Researcher: The target is the LysM peptidoglycan-binding domain-containing protein from Aedoeadaptatus acetigenes.

Target sequence: MGTTVPKSMETYQVREEYCVKPGDTLWSIASSYANEGDDLRLMIHRMVEANGLKDDCTLKPGETIYVVLEERELRSN

Starting antibody Fv, with heavy (HC) and light (LC) chains each numbered sequentially: VH: QVQLQESGPGLVKPSQTLSLTCTVSGGSISDDDYDYSWIRQPPGKGLEWIGVIFPSGAAMYSPSLKSRVSISWDTSKNQFSLKLSSVTPADTAVYYCARTDEELGNFPLAYWGQGTMVTVSS VL: QSALTQPPSVSGTPGQSVTISCAGANNDVVGLNYVSWYQQLPGTAPKLMIYKVSNRPSGIPDRFSGSKSGNTASLTISGLQAEDEADYYCASTDTREGLVFGTGTKLTVL

The predicted pose of the binder on its target:
């Protein structure tokens, strides 16, 4: 959780496309993108929102979903 | 202050559907900052997470219960509910509803209801 | 079904420190996820004591502390008091199971 970003650093969200594989869960997909210290709950929450997932959050193998990632970049003028 | 309160029948017969409601006061169930969960605890045993519902109304469930469980919300009443089908005596437990906060990370359950005992028996 | 193993019981005398462990069976449970700890007094709902491995919610005494090393998290209670006698559960996430609780530890204050 990026509360300690240096003053010259900014964070922003990017979406990456992911093709669902058999056996995938939102937990496993988020974990495959997570870095040490990332908040898996927050990643899953963002994926649910970005993909408009409804009902039981069922994933269909072969479908493409967005994974929402937080990137850091040095601030520029 | 947010408060959560479980309600529903205390006795359910085998093969029926267990249905519980959690009433949320002091906050909105549709607030994007929070997720709500159901947890159960069989008598004398440990805690078991059942599932979570997100502000959108989408839910995720424990794989062991997924085939029998649904969680849904009614924003007009600021409530969310649990339905567990085809119950057996093994589903006898205290059932809790709980809320996470976005800032706490990785699903810490910051607020709990008092729990309601559900017995599955003929 | 839970992959988080805790000792079934621990005991201590008032004023001692005790440590309760929470061990994941593999890297999918504890290594990437924050751990939380819950205290459950008899007949009551669980109460969040520690989140994000080592943070205390407002109102939790600083004698409760948490840490993690590798695939094992620990709850340490220093200055043990009689009212600390309770069941304690860790929790984290598993890539296949979702949110998981530890097996639970009964703390007895002698």
């Amino acid at each position: 959780m990026g509360t300690t970003v240096p003053k010259s650093m900014e964070t922003y969200q990017v979406r990456e496309e992911y093709c669902v594989k058999p056996g995938d869960t939102l937990w496993s997909i988020a974990s495959s993108y997570a870095n040490e210290g990332d908040d898996l709950r927050l990643m899953i929450h963002r994926m649910v929102e970005a993909n408009g997932l409804k009902d039981d959050c069922t994933l269909k193998p072969g479908e493409t979903i967005y994974v929402v990632l937080e990137e850091r970049e040095l601030r520029s003028n | 202050q947010v408060q959560l309160q479980e309600s529903g029948p205390g006795l359910v017969k085998p093969s029926q559907t267990l249905s519980l409601t959690c009433t949320v006061s002091g906050g909105s169930i549709s607030d994007d900052d929070y997720d709500y969960s159901w947890i159960r605890q069989p008598p004398g045993k440990g805690l078991e997470w059942i599932g979570v519902i997100f502000p959108s109304g989408a839910a995720m469930y424990s794989p062991s219960l997924k085939s029998r469980v649904s969680i849904s919300w009614d924003t007009s009443k600021n409530q969310f509910s649990l339905k567990l089908s085809s119950v057996t005596p093994a589903d006898t437990a205290v059932y809790y509803c709980a809320r996470t906060d976005e800032e706490l990370g990785n699903f810490p359950l910051a607020y709990w209801g008092q729990g309601t005992m559900v017995t599955v028996s003929s | 079904q839970s992959a988080l193993t805790q000792p079934p019981s621990v005991s201590g005398t008032p004023g001692q420190s005790v440590t309760i462990s929470c061990a994941g069976a593999n890297n999918d449970v504890v290594g990437l996820n924050y751990v939380s700890w819950y205290q459950q007094l008899p007949g009551t709902a669980p109460k969040l004591m520690i989140y994000k491995v080592s943070n205390r919610p407002s109102g939790i005494p600083d004698r409760f502390s948490g840490s993690k090393s590798g695939n094992t998290a620990s709850l340490t209670i220093s200055g043990l008091q009689a009212e600390d006698e309770a069941d304690y559960y860790c929790a984290s996430t598993d890539t296949r199971e979702g949110l998981v609780f530890g097996t639970g530890t009964k703390l007895t204050v002698l």

Modeller: All structures and binding outcomes here are computed, not measured.

Researcher: Does HC D32S/F54R leave predicted binding better or worse than the starting design, our reference?

Modeller: Far worse. In the reference, HC Phe54 packs against target Ile44, His45 and Val48, while HC Asp32's backbone hydrogen-bonds to His45. The variant has no reliable pose. Arginine probably suits that largely nonpolar patch poorly, but this round cannot separate the swaps.

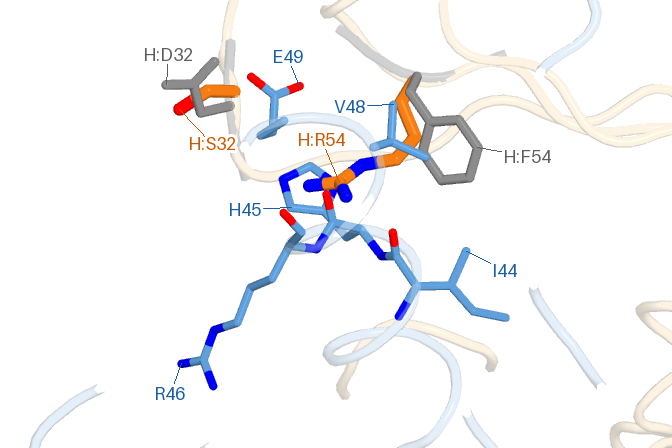
HC D32S/F54R overlaid on the earlier pose near target Ile44, His45, Val48 and Glu49, with old side chains gray, new ones orange and target residues blue. Throughout, dashed lines are the polar contacts of just the one model drawn; only those that persist from model to model count as bonds in the text.

Researcher: Up, down or flat: predicted binding after HC F54E?

Modeller: Sharply down, again without a dependable pose. Glutamate replaces the ring with a charge, which is probably costly to bury against target Ile44 and Val48.

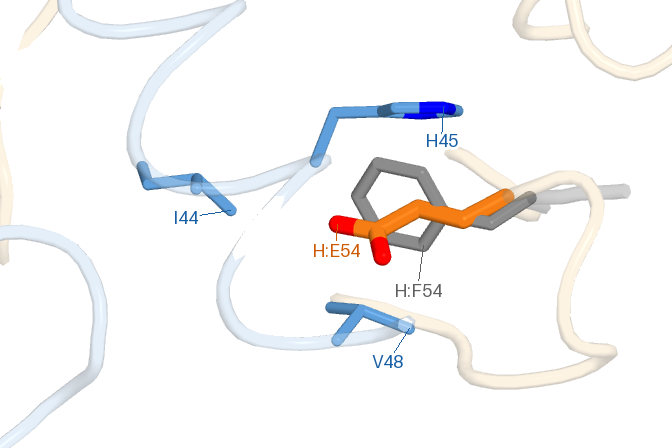
HC F54E overlaid on the earlier pose beside target Ile44, His45 and Val48.

Researcher: True or false: HC A59G and the reference are predicted to bind about equally?

Modeller: False; the variant comes out worse, and its placement is uncertain. HC Ala59, in CDR-H2, makes a backbone-to-backbone hydrogen bond with target Asp55. Glycine could make it too, but may leave the segment too flexible.

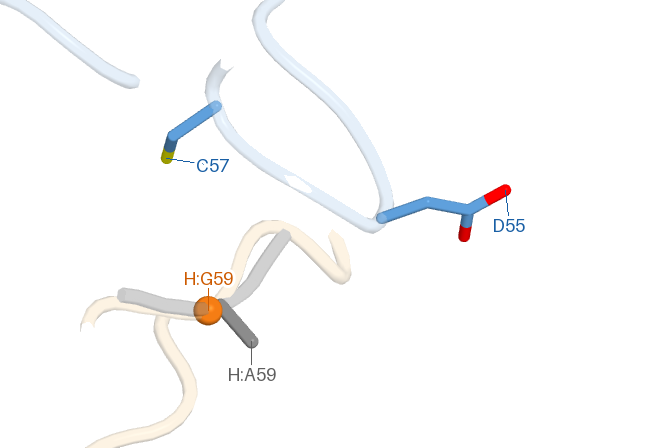
HC A59G near target Asp55 and Cys57.

Researcher: What does HC D101E do to modelled binding?

Modeller: It weakens it. Neither acid at this CDR-H3 position touches the target consistently. HC Asp32 loses its hydrogen bond to target His45, so the effect may be indirect, but the contacts don't settle it.

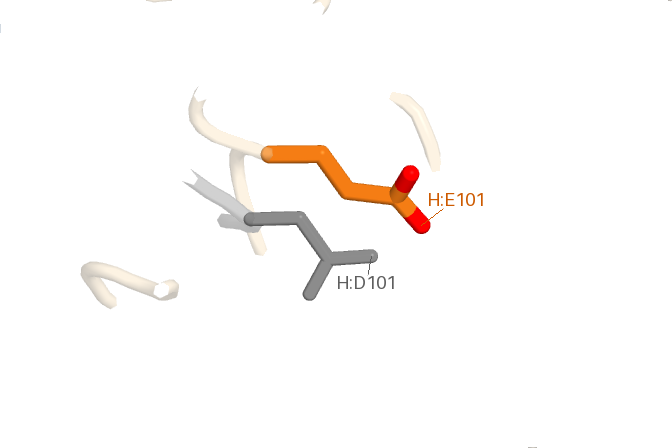
HC D101E, with no target residue close enough to draw.

Researcher: What affinity change is expected for HC S56H?

Modeller: A decrease. HC Ser56 only grazes target Val48, Glu49 and Leu53, whereas histidine packs against Glu49. The larger ring may crowd this edge of CDR-H2.

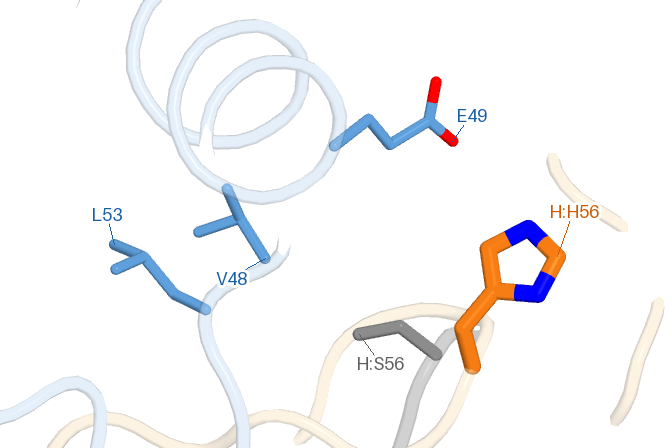
HC S56H beside target Val48, Glu49 and Leu53.

Researcher: Is LC T93I predicted to bind better or worse than the reference?

Modeller: Better, so it becomes the reference. Both residues at this CDR-L3 position pack against target Trp27 and Leu40, but isoleucine replaces a hydroxyl with hydrocarbon, which likely suits those hydrophobic neighbours. LC Tyr34 also gains packing with Leu40. HC Asp32's bond to target His45 disappears here too, so it seems dispensable.

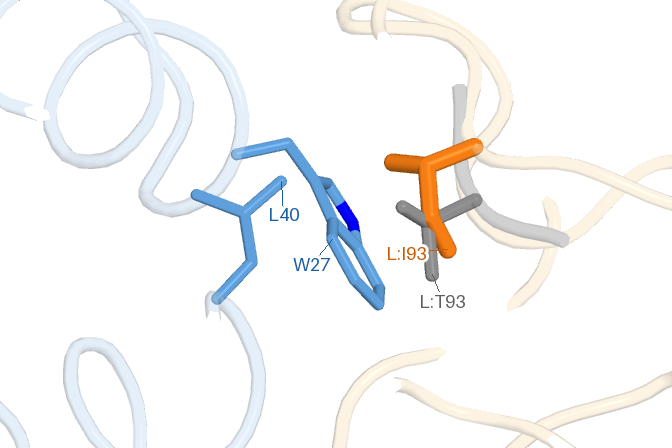
LC T93I beside target Trp27 and Leu40.

Researcher: Does modelled binding go up, down or stay flat with HC A59T?

Modeller: Down. Threonine keeps alanine's backbone bond to target Asp55 and adds another hydrogen bond to that residue's backbone. The contacts don't explain the drop; perhaps a branched side chain strains the loop.

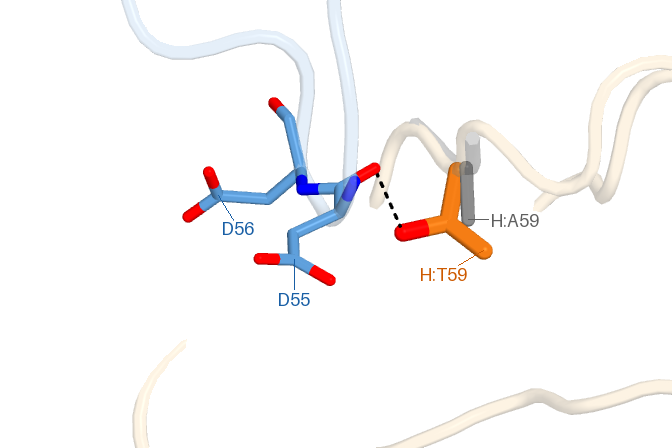
HC A59T near target Asp55 and Asp56.

Researcher: Suppose I say HC F54A leaves predicted binding about the same. True or false?

Modeller: False; it is much worse, with no convincing pose. Alanine adds no charge, so the likely problem is lost nonpolar bulk against target Ile44, His45 and Val48.

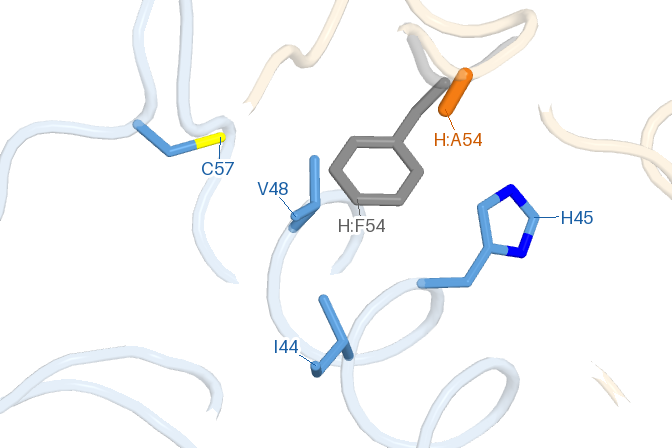
HC F54A overlaid on the earlier pose near target Ile44, His45, Val48 and Cys57.

Researcher: What is the predicted consequence of HC Y61N?

Modeller: Weaker binding. HC Tyr61, in CDR-H2, lies against target Asp56, which the shorter asparagine hardly reaches. The ring's broad surface seems useful even beside a charged residue.

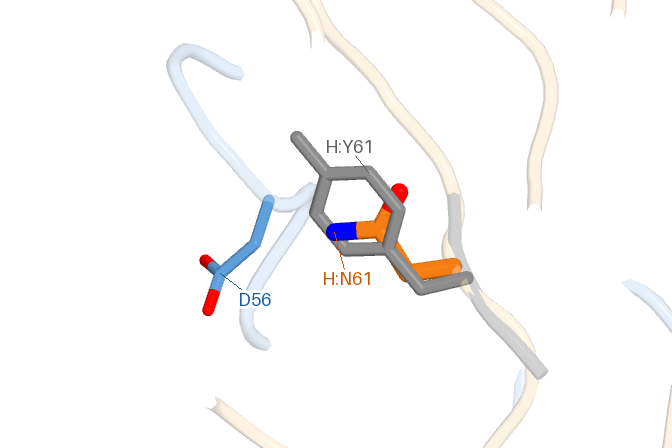
HC Y61N beside target Asp56.

Researcher: How is affinity expected to change with HC A58S?

Modeller: It falls. Like alanine, serine at this CDR-H2 position packs against target Lys54, and it adds a hydrogen bond to the backbone of target Leu53. That bond may not repay the cost of stripping water from the hydroxyl.

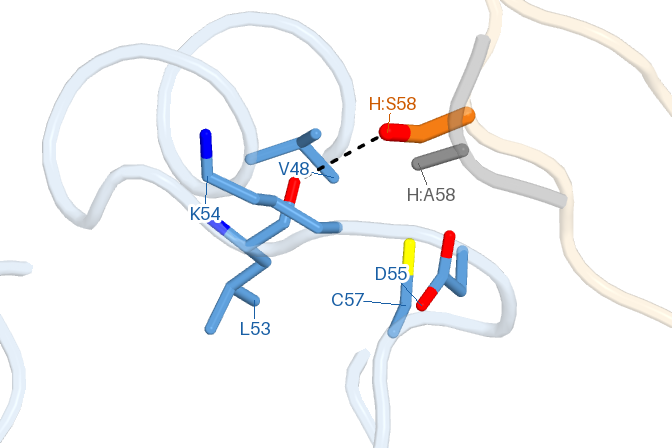
HC A58S among target Val48, Leu53, Lys54, Asp55 and Cys57.

Researcher: Better or worse in the predictions: HC Y61K/N106Y?

Modeller: Worse. HC Lys61 trades ring packing for a salt bridge with target Asp56, and HC Lys66 loses contact with that residue. In CDR-H3, HC Asn106 hydrogen-bonds through its backbone to target Asp39 and also bonds to Leu40's backbone. Tyrosine instead makes a backbone bond to target Arg41 and packs against Arg41, Leu42 and His45. HC Phe54 also reaches target Cys57. The new contacts apparently don't replace the old, though neither swap can be blamed alone.

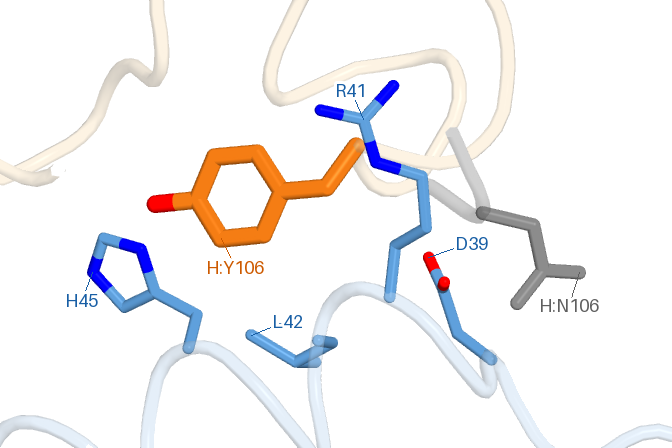
HC N106Y near target Asp39, Arg41, Leu42 and His45, with the old binder overlaid on the new pose.

Researcher: And with HC A58V, is computed binding up, down or flat?

Modeller: Far down, and no pose is trustworthy. Alanine's methyl sits against target Lys54. Since serine also fares worse, this spot probably has little room for anything larger.

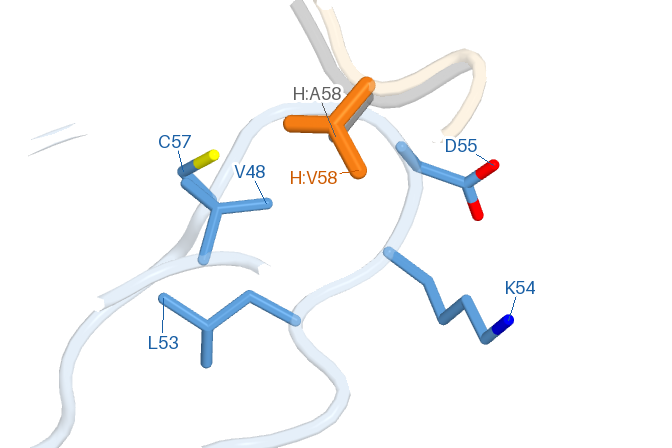
HC A58V among target Val48, Leu53, Lys54, Asp55 and Cys57.

Researcher: HC Y34M and the reference should bind about equally in the model: true or false?

Modeller: True, and the reference stays. HC Tyr34, in CDR-H1, has no lasting target contact, and methionine merely brushes target Arg41, so there is little to gain or lose.

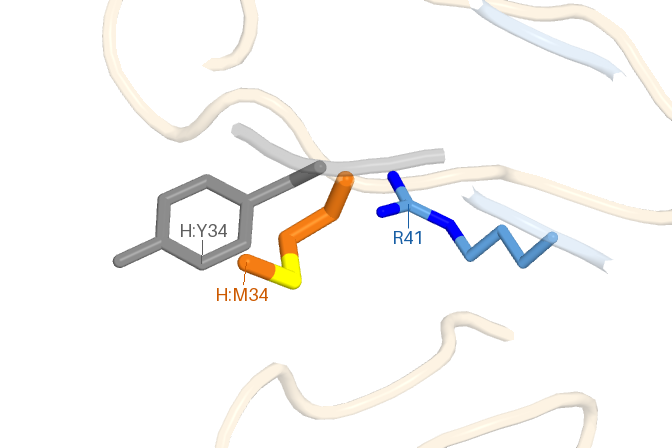
HC Y34M near target Arg41.

Researcher: What effect is HC G105K predicted to have?

Modeller: Binding strengthens, and this swap joins LC T93I in the reference. HC Gly105, in CDR-H3, scarcely meets target Asp39, while lysine packs against it. A positive charge plausibly suits that acidic loop, although no salt bridge appears.

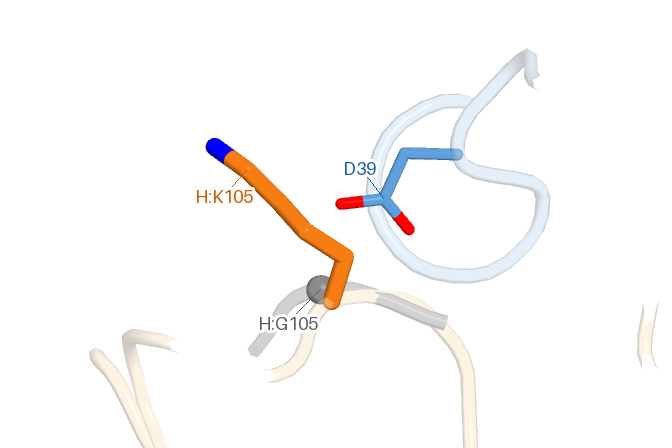
HC G105K beside target Asp39.

Researcher: What is the expected affinity change for HC A58S/LC D94L?

Modeller: A large decrease, with no well-defined pose. In the reference, HC Ala58 rests on target Lys54, and LC Asp94, in CDR-L3, just skims target Trp27. HC A58S was already unfavorable in an earlier reference. The leucine may add to the damage, but it is never tested alone.

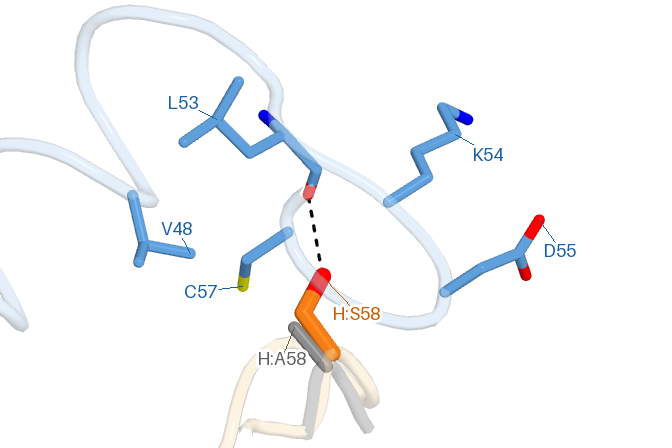
HC A58S near target Val48, Leu53, Lys54, Asp55 and Cys57.

Researcher: Does HC F54L/A110D make predicted binding better or worse?

Modeller: Better, and both swaps are kept. HC Leu54 still packs against target His45 and Val48, and HC Met60 picks up the Ile44 contact that phenylalanine made. Leucine retains nonpolar bulk, which may be why it is tolerated. HC 110, in CDR-H3, has no steady target contact as either residue.

Some contacts go: HC Asp33's backbone bond to target Arg41, and the packing of HC Asn106 on target Asp39 and HC Phe107 on target Leu40. The contacts don't clearly explain the gain, and neither swap can take sole credit.

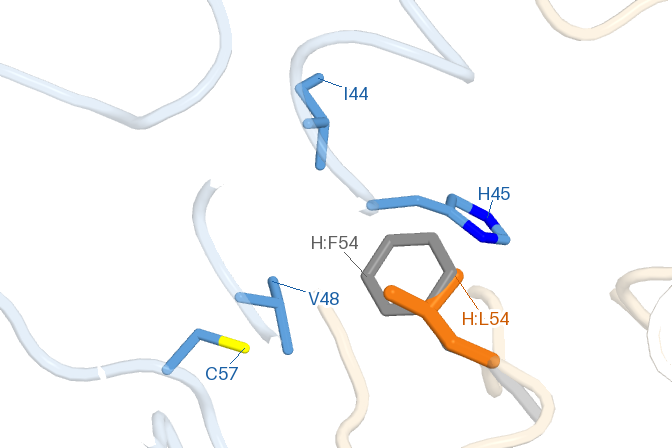
HC F54L beside target Ile44, His45, Val48 and Cys57.

Researcher: Which design is best overall?

Modeller: The one carrying LC T93I and HC F54L/G105K/A110D. It is predicted to bind far better than the start, with a confidently modelled interface.

Final sequence: VH: QVQLQESGPGLVKPSQTLSLTCTVSGGSISDDDYDYSWIRQPPGKGLEWIGVILPSGAAMYSPSLKSRVSISWDTSKNQFSLKLSSVTPADTAVYYCARTDEELKNFPLDYWGQGTMVTVSS VL: QSALTQPPSVSGTPGQSVTISCAGANNDVVGLNYVSWYQQLPGTAPKLMIYKVSNRPSGIPDRFSGSKSGNTASLTISGLQAEDEADYYCASIDTREGLVFGTGTKLTVL

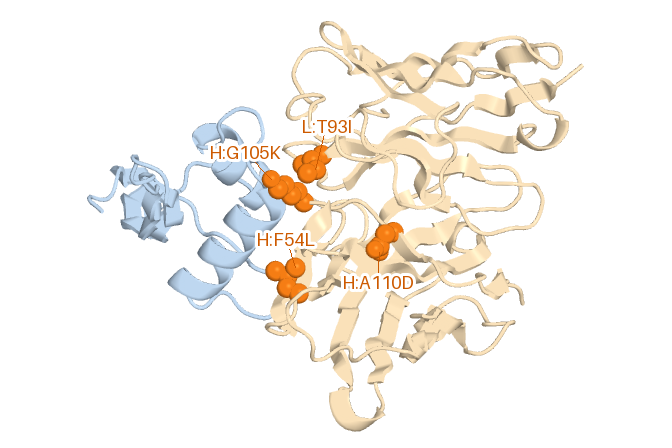
The final complex, with the target pale blue, the binder pale orange and side chains that differ from the start as orange spheres.

Researcher: What does this target want from a binder?

Modeller: The predictions favor nonpolar cover on two helical patches. Target Trp27 and Leu40 take a hydrophobic side chain at LC 93, supported by LC Tyr34 and HC Trp49, Met60 and Phe107. Target Ile44, His45 and Val48 take a sizeable hydrophobe at HC 54, leucine or phenylalanine, with HC Met60 alongside.

Along the target loop from Lys54 to Asp56, they favor alanine at HC 58 and 59 and tyrosine at HC 61. Target Asp39 suits lysine at HC 105, next to HC Asn106's hydrogen bonds. HC Asp35 and Glu102 form salt bridges with target Arg41, though no round tests them.

The predictions argue against charge or a tiny side chain at HC 54, extra bulk at HC 56 or 58, glycine or threonine at HC 59, and lengthening HC Asp101. They also caution against trusting an added hydrogen bond or salt bridge, since several variants gain one and still fare worse.